The target is a type II toxin-antitoxin system mRNA interferase toxin of the RelE/StbE family, from Hyphomicrobiales.

Target sequence: MAEPKTSAENNEIKWELAPGFKDSWKKYLKTNSGIKEAMREFDRCKRAVPPIQLPGKMKDHKLDGPLKGYYDCHLDDDVILIYKPIGNGGYKLFRLCEHADLKGPKARILVSHLK

Starting minibinder sequence: VPFPSGARSFASLLVDEAADQRDDGGFERVMAEIEREYGRRNPELFRRYRAYALRAREERRRQ

The two are predicted to dock like this:
């Protein structure tokens, strides 16, 4: 079986952060301190061996339409993490946003920022 | 090893927060959070996170 990892990293889940992630994280952290605990839970579940399904309240699911191929989960009231698996058990975290950002013309704007 | 902007875990987000602190008090408060979460079970990993955060913080101040 192919083994693409470095030896020093075997027991950590590999995350990538898209260019917009840090700014959105800092933005929502100022107003929604609960996102730290939610991200800790995301990390705990994804790092488990085998991985644990996220709690039902986080409503983890695939997106469709303009956001097909992305996933979202809820970190707090009206705070959503947009992410994708990237293979080898890792994830790319794109940004935090609000539910309204996934609807209508705002979805097109959001998609333009996910690269 | 690159700075954990490519976050491997929740710890990487806290390390990034620590590196962004303007003052030493803020830095130490975030480092205490990391130590509480990770330091008891893996003190060597905590020391690595702290060293990395200090280096990253210094680099960010130069920019």
């Amino acid at each position: 079986m192919a083994e693409p990892k470095t030896s020093a990293e075997n027991n950590e889940i590999k995350w990538e952060l898209a260019p917009g992630f840090k700014d959105s994280w800092k933005k929502y952290l100022k107003t929604n301190s609960g996102i730290k605990e939610a991200m800790r839970e995301f990390d705990r579940c994804k790092r488990a061996v085998p991985p644990i399904q996220l709690p039902g309240k986080m409503k983890d699911h695939k997106l469709d339409g303009p956001l097909k191929g992305y996933y979202d989960c809820h970190l707090d009231d009206d705070v959503i993490l947009i992410y994708k698996p990237i293979g080898n058990g890792g994830y790319k975290l794109f940004r935090l946003c609000e539910h309204a950002d996934l609807k209508g013309p705002k979805a097109r704007i959001l998609v333009s920022h996910l690269k | 090893v690159p700075f954990p902007s490519g976050a491997r875990s929740f710890a990487s987000l806290l390390v990034d927060e620590a590196a962004d602190q303007r003052d030493d008090g803020g830095f130490e408060r975030v480092m205490a959070e990391i130590e509480r979460e990770y330091g008891r079970r893996n003190p060597e990993l905590f020391r690595r996170y702290r060293a990395y955060a200090l280096r990253a913080r210094e680099e960010r101040r130069r920019q």

Every structure and binding change here is computed by a model that judges predicted interfaces; none is measured.

## Trial 1: Positions 4, 7 and 8

The binder's Pro4 has no lasting target contact, Ala7 grazes target Lys14, and Arg8 lies against that like-charged lysine while salt-bridging target Glu9. Does changing proline 4 to serine, alanine 7 to leucine and arginine 8 to lysine improve predicted binding?

Prediction: No, it is roughly neutral, and the starting design remains the incumbent, the best so far.

Ser4 and Leu7 hold no contact, and Lys8 only brushes target Trp15. The lost salt bridge seems dispensable.

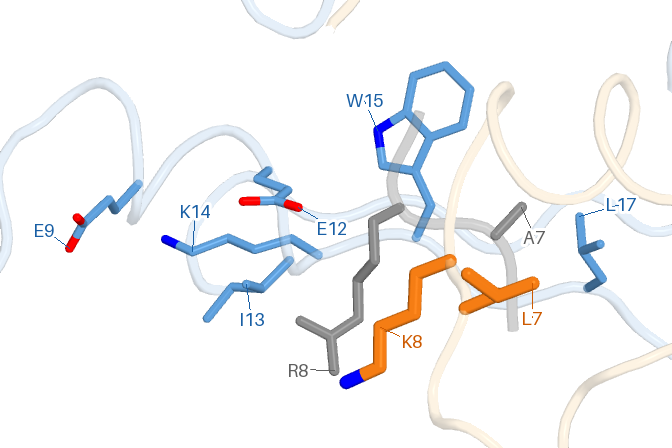
Arginine 8 to lysine and alanine 7 to leucine near target Glu9, Lys14 and Trp15, with old side chains gray, new ones orange and target residues blue. In every panel, a dashed line is a polar contact in that particular model; the text counts only contacts that most of the models share.

## Trial 2: Position 5

Binder Ser5 sits in a loop without engaging the target. Were the binder to carry serine 5 to alanine, how would it fare?

Prediction: Likely on par with the incumbent, which stays.

The pose shifts, but Ala5 finds no partner either, which probably explains the indifference.

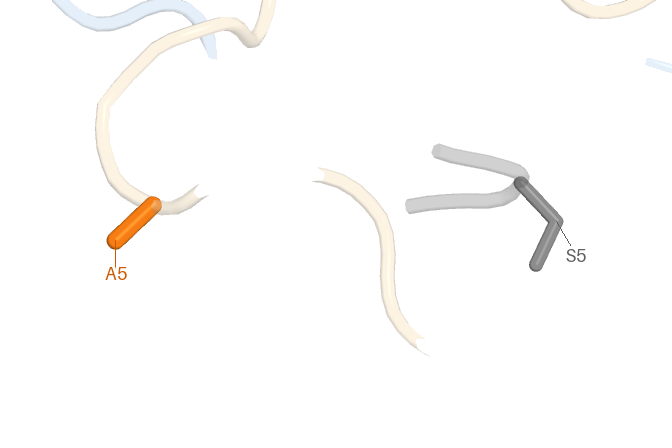
Serine 5 to alanine, with the old binder laid onto the new pose and no target residue close enough to draw.

## Trial 3: Position 9

Ser9, in the binder's first helix, just reaches target Trp15, Asp43 and Arg47. Does serine 9 to leucine gain or lose modelled affinity?

Prediction: It gains affinity and becomes the incumbent.

In a shifted pose, Leu9 nestles among target Trp15, Met39, Phe42, Asp43 and Leu93, with a backbone hydrogen bond to Asp43. Binder Arg8 now meets target Arg47. Leucine probably fills a largely hydrophobic pocket that small, polar serine leaves vacant.

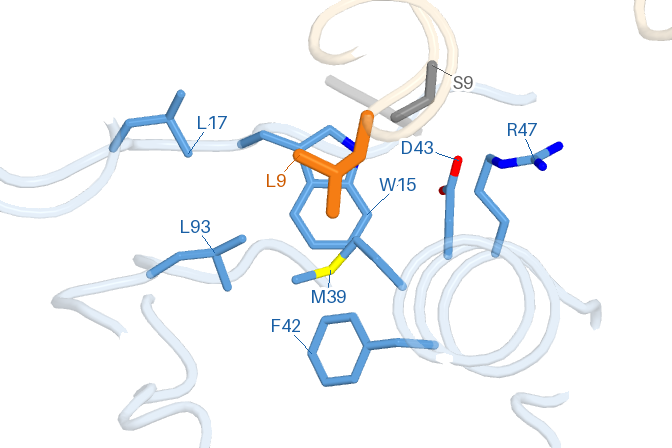
Serine 9 to leucine among target Trp15, Met39, Phe42, Asp43 and Leu93.

## Trial 4: Position 9

With binder Leu9 seated in that pocket, how does leucine 9 to arginine compare with the incumbent in predicted affinity?

Prediction: It falls far short, and leucine stays.

The model cannot place the binder reliably. Burying a charge among nonpolar side chains is likely too costly.

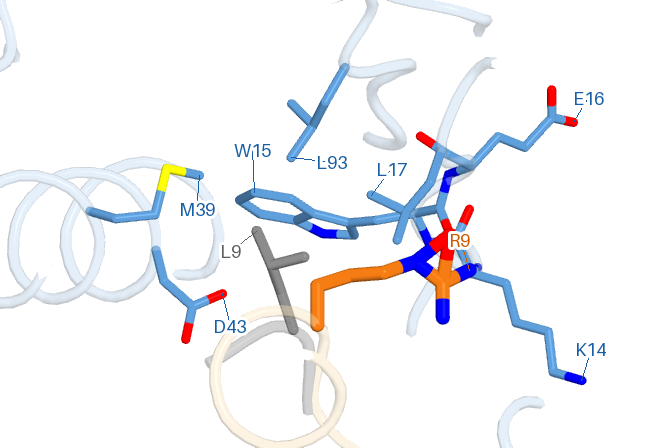
Leucine 9 to arginine near target Trp15, Met39, Asp43 and Leu93.

## Trial 5: Positions 9, 13 and 20

The binder's Leu9 fills the pocket, Leu13 rests on target Phe21, Trp25 and Met39, and Asp20 salt-bridges target Lys26. Would a variant built with leucine 9 to isoleucine, leucine 13 to histidine and aspartate 20 to glutamate beat the incumbent?

Prediction: Probably not; it falls far short and is set aside.

No dependable pose emerges. Polar histidine may suit the aromatic patch poorly, and isoleucine's branching may misfit the pocket, but no single replacement can be blamed.

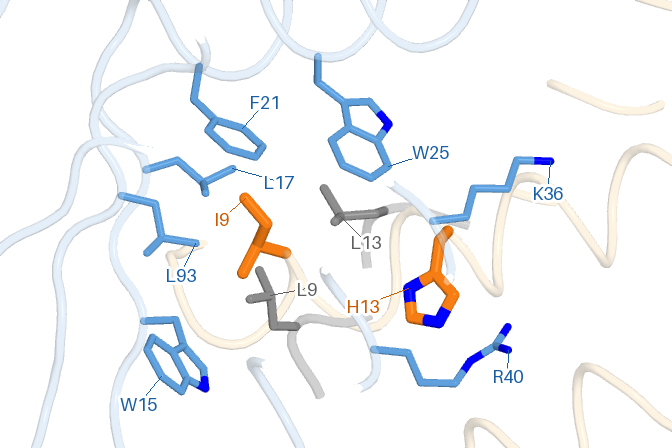
Leucine 9 to isoleucine and leucine 13 to histidine near target Trp15, Phe21 and Trp25.

## Trial 6: Position 8

Binder Arg8 leans on target Arg47 despite their shared charge. Should we expect arginine 8 to glutamine to leave binding intact, or change it?

Prediction: Leave it about intact; the incumbent stays.

Gln8 keeps that contact without the repulsion, suggesting that charge matters little here.

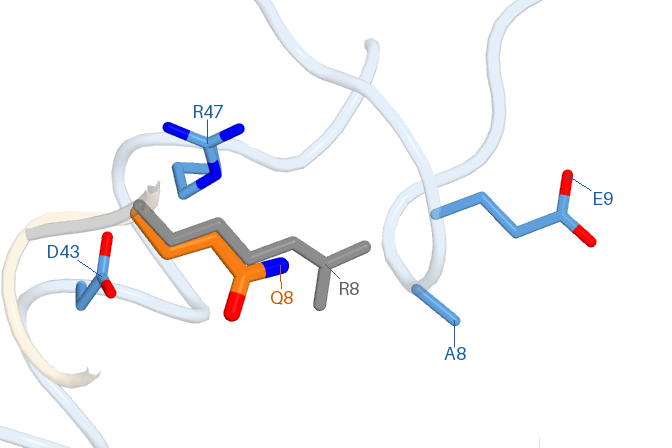
Arginine 8 to glutamine near target Glu9, Asp43 and Arg47.

## Trial 7: Positions 17, 33 and 37

The binder's Glu17 and Glu33 salt-bridge target Lys36, while Glu37 lies along target Arg40 and pairs with its charge. Does changing glutamate 17 to lysine, glutamate 33 to aspartate and glutamate 37 to arginine improve computed binding?

Prediction: No, it makes binding worse, and the glutamates stay.

The binder adopts a different pose. Lys17 meets target Arg40, Asp33 has no regular partner, and Arg37 bridges to target Asp43 while pressing against like-charged Arg47. Losing the acidic partners of target Lys36 and Arg40 is a plausible collective cause.

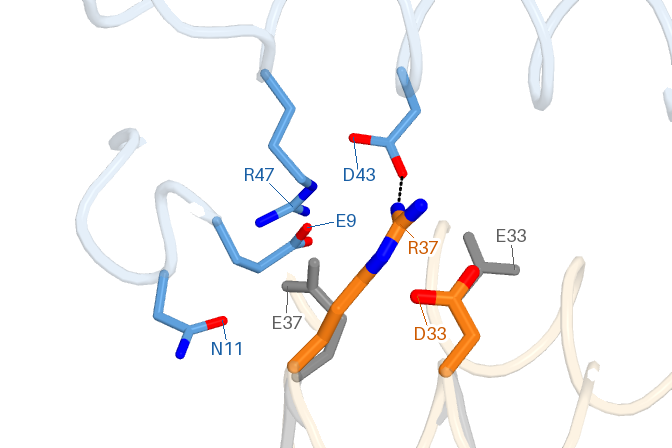
Glutamate 37 to arginine and glutamate 33 to aspartate with target Asp43 and Arg47, the old binder laid onto the new pose.

## Trial 8: Position 13

Binder Leu13 covers target Phe21, Trp25 and Met39. Were the binder to carry leucine 13 to threonine, how would it fare?

Prediction: Likely far worse than the incumbent, which stays.

The binder's placement becomes uncertain. Threonine is probably too short and polar to cover this hydrophobic patch.

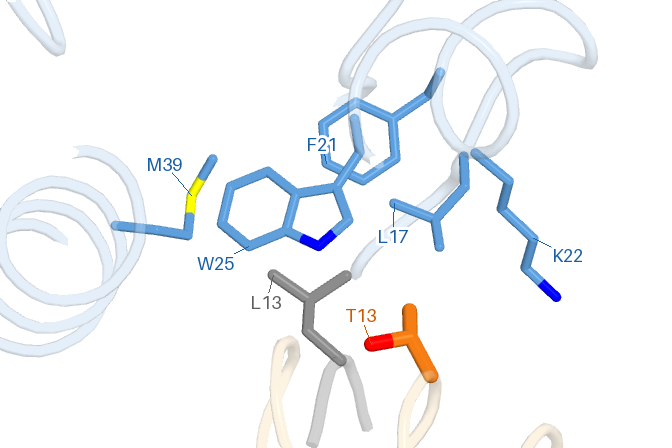
Leucine 13 to threonine near target Phe21, Trp25 and Met39.

## Trial 9: Position 17

Glu17, on the binder's first helix, pairs with target Lys36. Does glutamate 17 to alanine gain or lose predicted affinity?

Prediction: It loses a great deal, so glutamate stays.

The model finds no convincing arrangement. Alanine removes both charge and reach, and this trial alone cannot tell which matters.

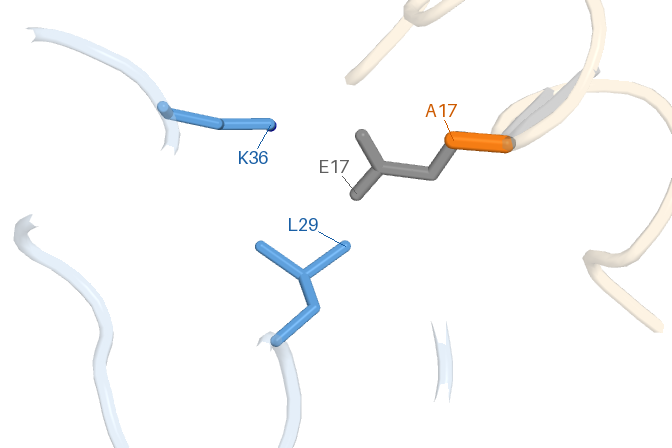
Glutamate 17 to alanine near target Leu29 and Lys36, with the variant laid onto the earlier design's pose.

## Trial 10: Position 17

Starting from the same salt bridge to target Lys36, how does glutamate 17 to methionine compare with the incumbent in modelled affinity?

Prediction: It matches closely, without displacing the incumbent.

Met17 lightly contacts target Leu29 and Lys36, and binder Arg8 regains its bridge to target Glu9. Set beside alanine, this suggests that length matters more than charge, though the regained bridge may compensate.

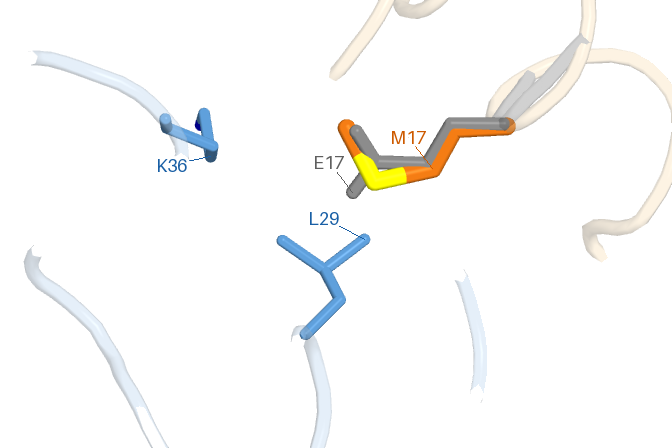
Glutamate 17 to methionine near target Leu29 and Lys36.

## Trial 11: Position 13

Binder Leu13 still sits against target Phe21, Trp25 and Met39. Assuming a leucine 13 to methionine variant were built, would it beat the incumbent?

Prediction: Probably not; it falls short, and leucine stays.

Met13 touches the same residues in a shifted pose, so the contacts do not explain the loss. Leucine's branched, less flexible shape may simply fit better.

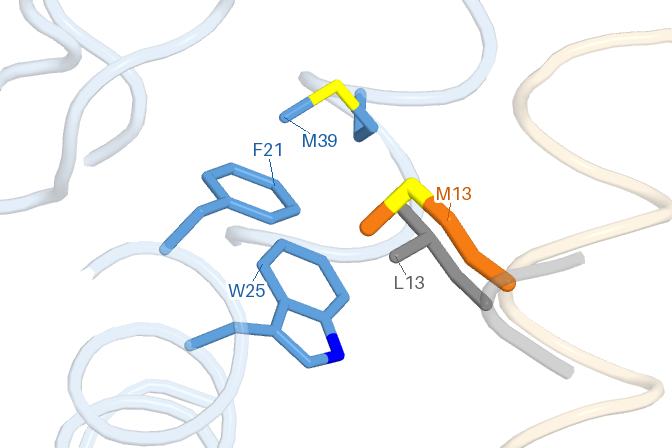
Leucine 13 to methionine beside target Phe21, Trp25 and Met39.

## Trial 12: Position 8

Binder Arg8 lies against target Arg47. Should we expect arginine 8 to lysine to preserve binding, or change it?

Prediction: Roughly preserve it, and arginine stays.

The pose shifts, and Lys8 bridges to target Glu9 while remaining against Arg47. That bridge again appears to add little.

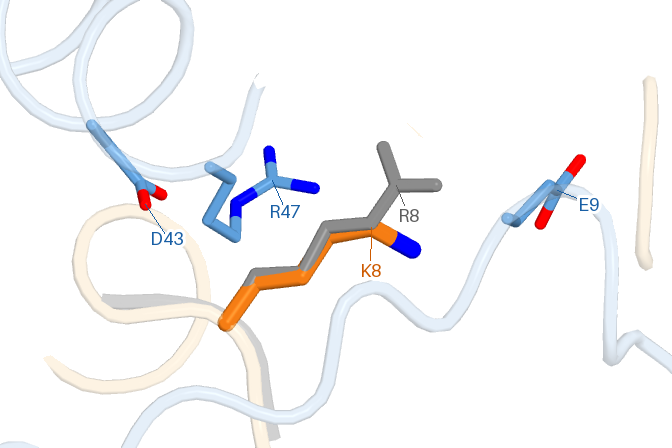
Arginine 8 to lysine near target Glu9, Asp43 and Arg47.

## Trial 13: Positions 3, 9 and 10

The binder's Phe3 touches target Leu17 and Lys22, and Leu9 occupies the pocket. Its Phe10 spans target Lys36, Met39, Arg40 and Asp43, with a backbone hydrogen bond to the last. Does changing phenylalanine 3 to aspartate, leucine 9 to lysine and phenylalanine 10 to aspartate improve predicted binding?

Prediction: No, it is roughly neutral, and the incumbent stays.

The binder docks differently. Asp3 is disengaged, Lys9 skims target Tyr71 and Pro85, and Asp10 salt-bridges target Lys46 while hydrogen-bonding with Tyr71 and Tyr91. The tie probably reflects this other site and says little about charge in the original pocket.

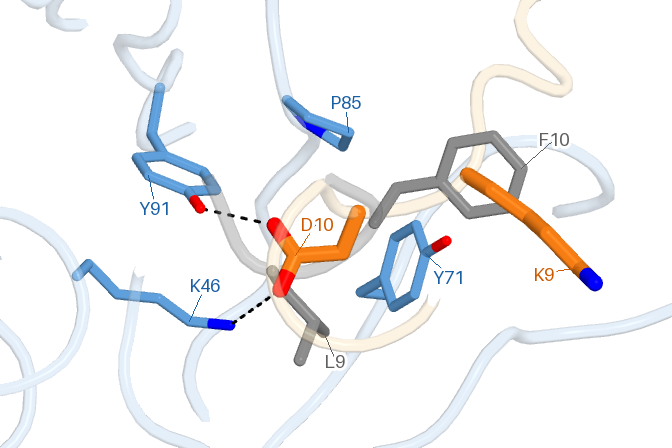
Phenylalanine 10 to aspartate and leucine 9 to lysine near target Lys46, Tyr71, Pro85 and Tyr91, with the old binder laid onto the new pose.

## Trial 14: Positions 10, 20 and 33

Binder Phe10 lies along the target helix from Lys36 to Asp43, while Asp20 and Glu33 pair with target Lys26 and Lys36 respectively. How would the binder fare carrying phenylalanine 10 to tyrosine, aspartate 20 to lysine and glutamate 33 to glutamine?

Prediction: Likely far worse than the incumbent, which stays.

No trustworthy pose results. Reversing one charge and erasing another opposite target lysines may be responsible, though the replacements are not separated here.

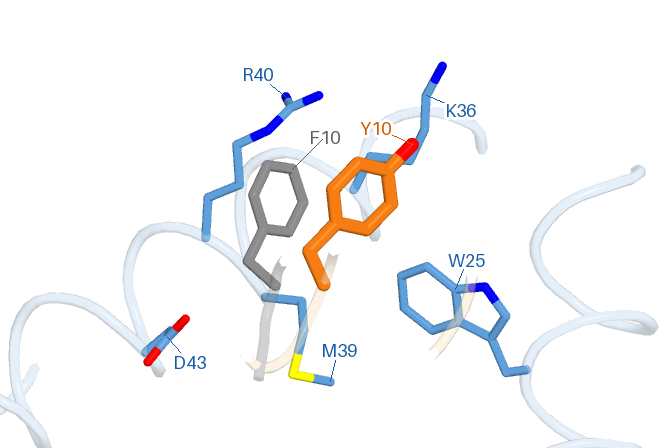
Phenylalanine 10 to tyrosine near target Trp25, Lys36, Met39, Arg40 and Asp43.

## Trial 15: Position 7

Ala7, in the loop before the binder's first helix, makes glancing contact with target Trp15. Does alanine 7 to glycine gain or lose computed affinity?

Prediction: It gains affinity and becomes the incumbent.

Gly7 forms a backbone hydrogen bond to target Trp15. Dropping the methyl group probably lets the loop bend or approach as that bond requires.

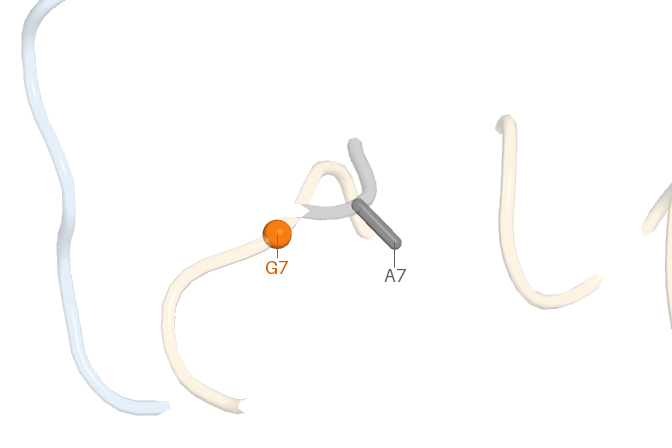
Alanine 7 to glycine, with no target residue close enough to draw.

## Trial 16: Position 9

Binder Leu9 remains among target Trp15, Met39, Phe42, Asp43 and Leu93. How does leucine 9 to lysine, alone, compare with the incumbent in predicted affinity?

Prediction: It falls far short, and leucine stays.

The binder has no reliable placement. As with arginine, the pocket seems to reject charge; lysine's earlier tie came with other replacements and another site.

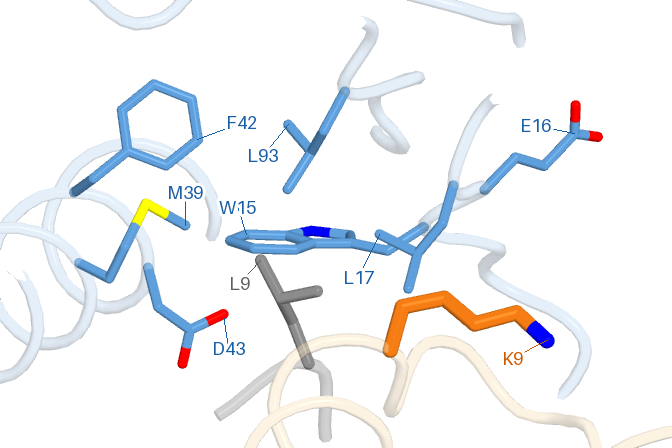
Leucine 9 to lysine near target Trp15, Met39, Phe42 and Leu93.

## Trial 17: Positions 10, 42 and 49

Binder Phe10 contacts target Lys36, Met39, Arg40 and Asp43, whereas the binder's loop residue Asn42 and third-helix Tyr49 have no consistent target contact. Would a variant with phenylalanine 10 to tyrosine, asparagine 42 to aspartate and tyrosine 49 to methionine beat the incumbent?

Prediction: Most likely, yes, and all three replacements carry forward.

Tyr10 keeps phenylalanine's contacts, including the backbone hydrogen bond, and binder Arg41 moves near like-charged target Arg40. These contacts do not explain the gain.

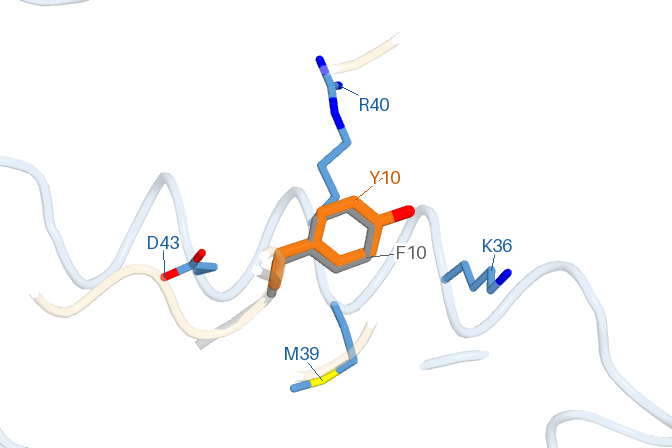
Phenylalanine 10 to tyrosine beside target Lys36, Met39, Arg40 and Asp43.

## Trial 18: Position 10

Binder Tyr10 now covers that same stretch of target helix. Should we expect tyrosine 10 to phenylalanine to leave binding intact, or change it?

Prediction: Leave it essentially intact, so tyrosine stays.

Phe10 retains every contact except target Met39. The hydroxyl appears unimportant, so the preceding gain probably comes indirectly from binder Asp42, Met49 or both.

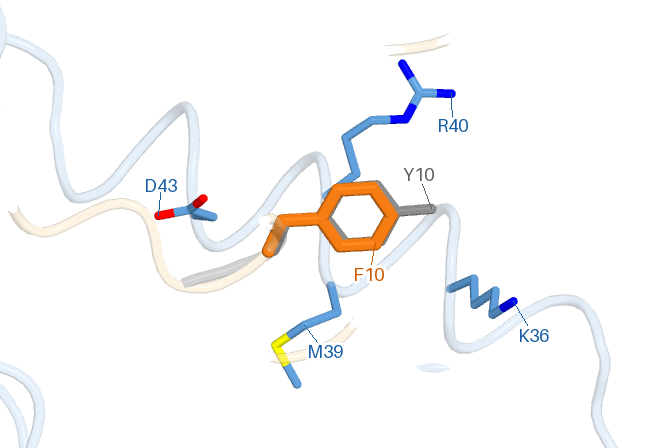
Tyrosine 10 to phenylalanine beside target Lys36, Met39, Arg40 and Asp43.

## What the target wants

The best design comes from trial 17 and carries alanine 7 to glycine, serine 9 to leucine, phenylalanine 10 to tyrosine, asparagine 42 to aspartate and tyrosine 49 to methionine. It is predicted to bind far better than the start, through a confidently modelled interface.

Final sequence: VPFPSGGRLYASLLVDEAADQRDDGGFERVMAEIEREYGRRDPELFRRMRAYALRAREERRRQ

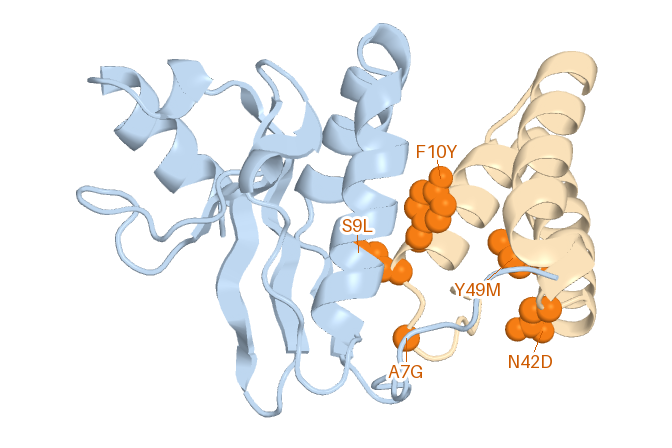
The final complex, with the target pale blue, the binder pale orange and side chains that differ from the start as orange spheres.

The predictions favor a hydrophobic core on the binder's first helix: leucine at 9 in the pocket formed by target Trp15, Met39 and Leu93, phenylalanine or tyrosine at 10 along the target helix bearing Arg40, and leucine at 13 against target Phe21 and Trp25. Just before this helix they favor glycine at 7, which in the final design makes backbone hydrogen bonds to target Trp15 and Arg47. Position 8 accepts arginine, lysine or glutamine.

Around that core, the favored design sets acids against the target's basic residues: binder Asp16 with Lys22, Asp20 with Lys26, Glu17 and Glu33 with Lys36, and Glu37 with Arg40. Only Glu17 is tested alone, and methionine serves about as well there.

At this site, the predictions argue against a positive charge at binder position 9, threonine or even methionine at 13, a side chain as short as alanine at 17, and removing or reversing several of the acidic charges together.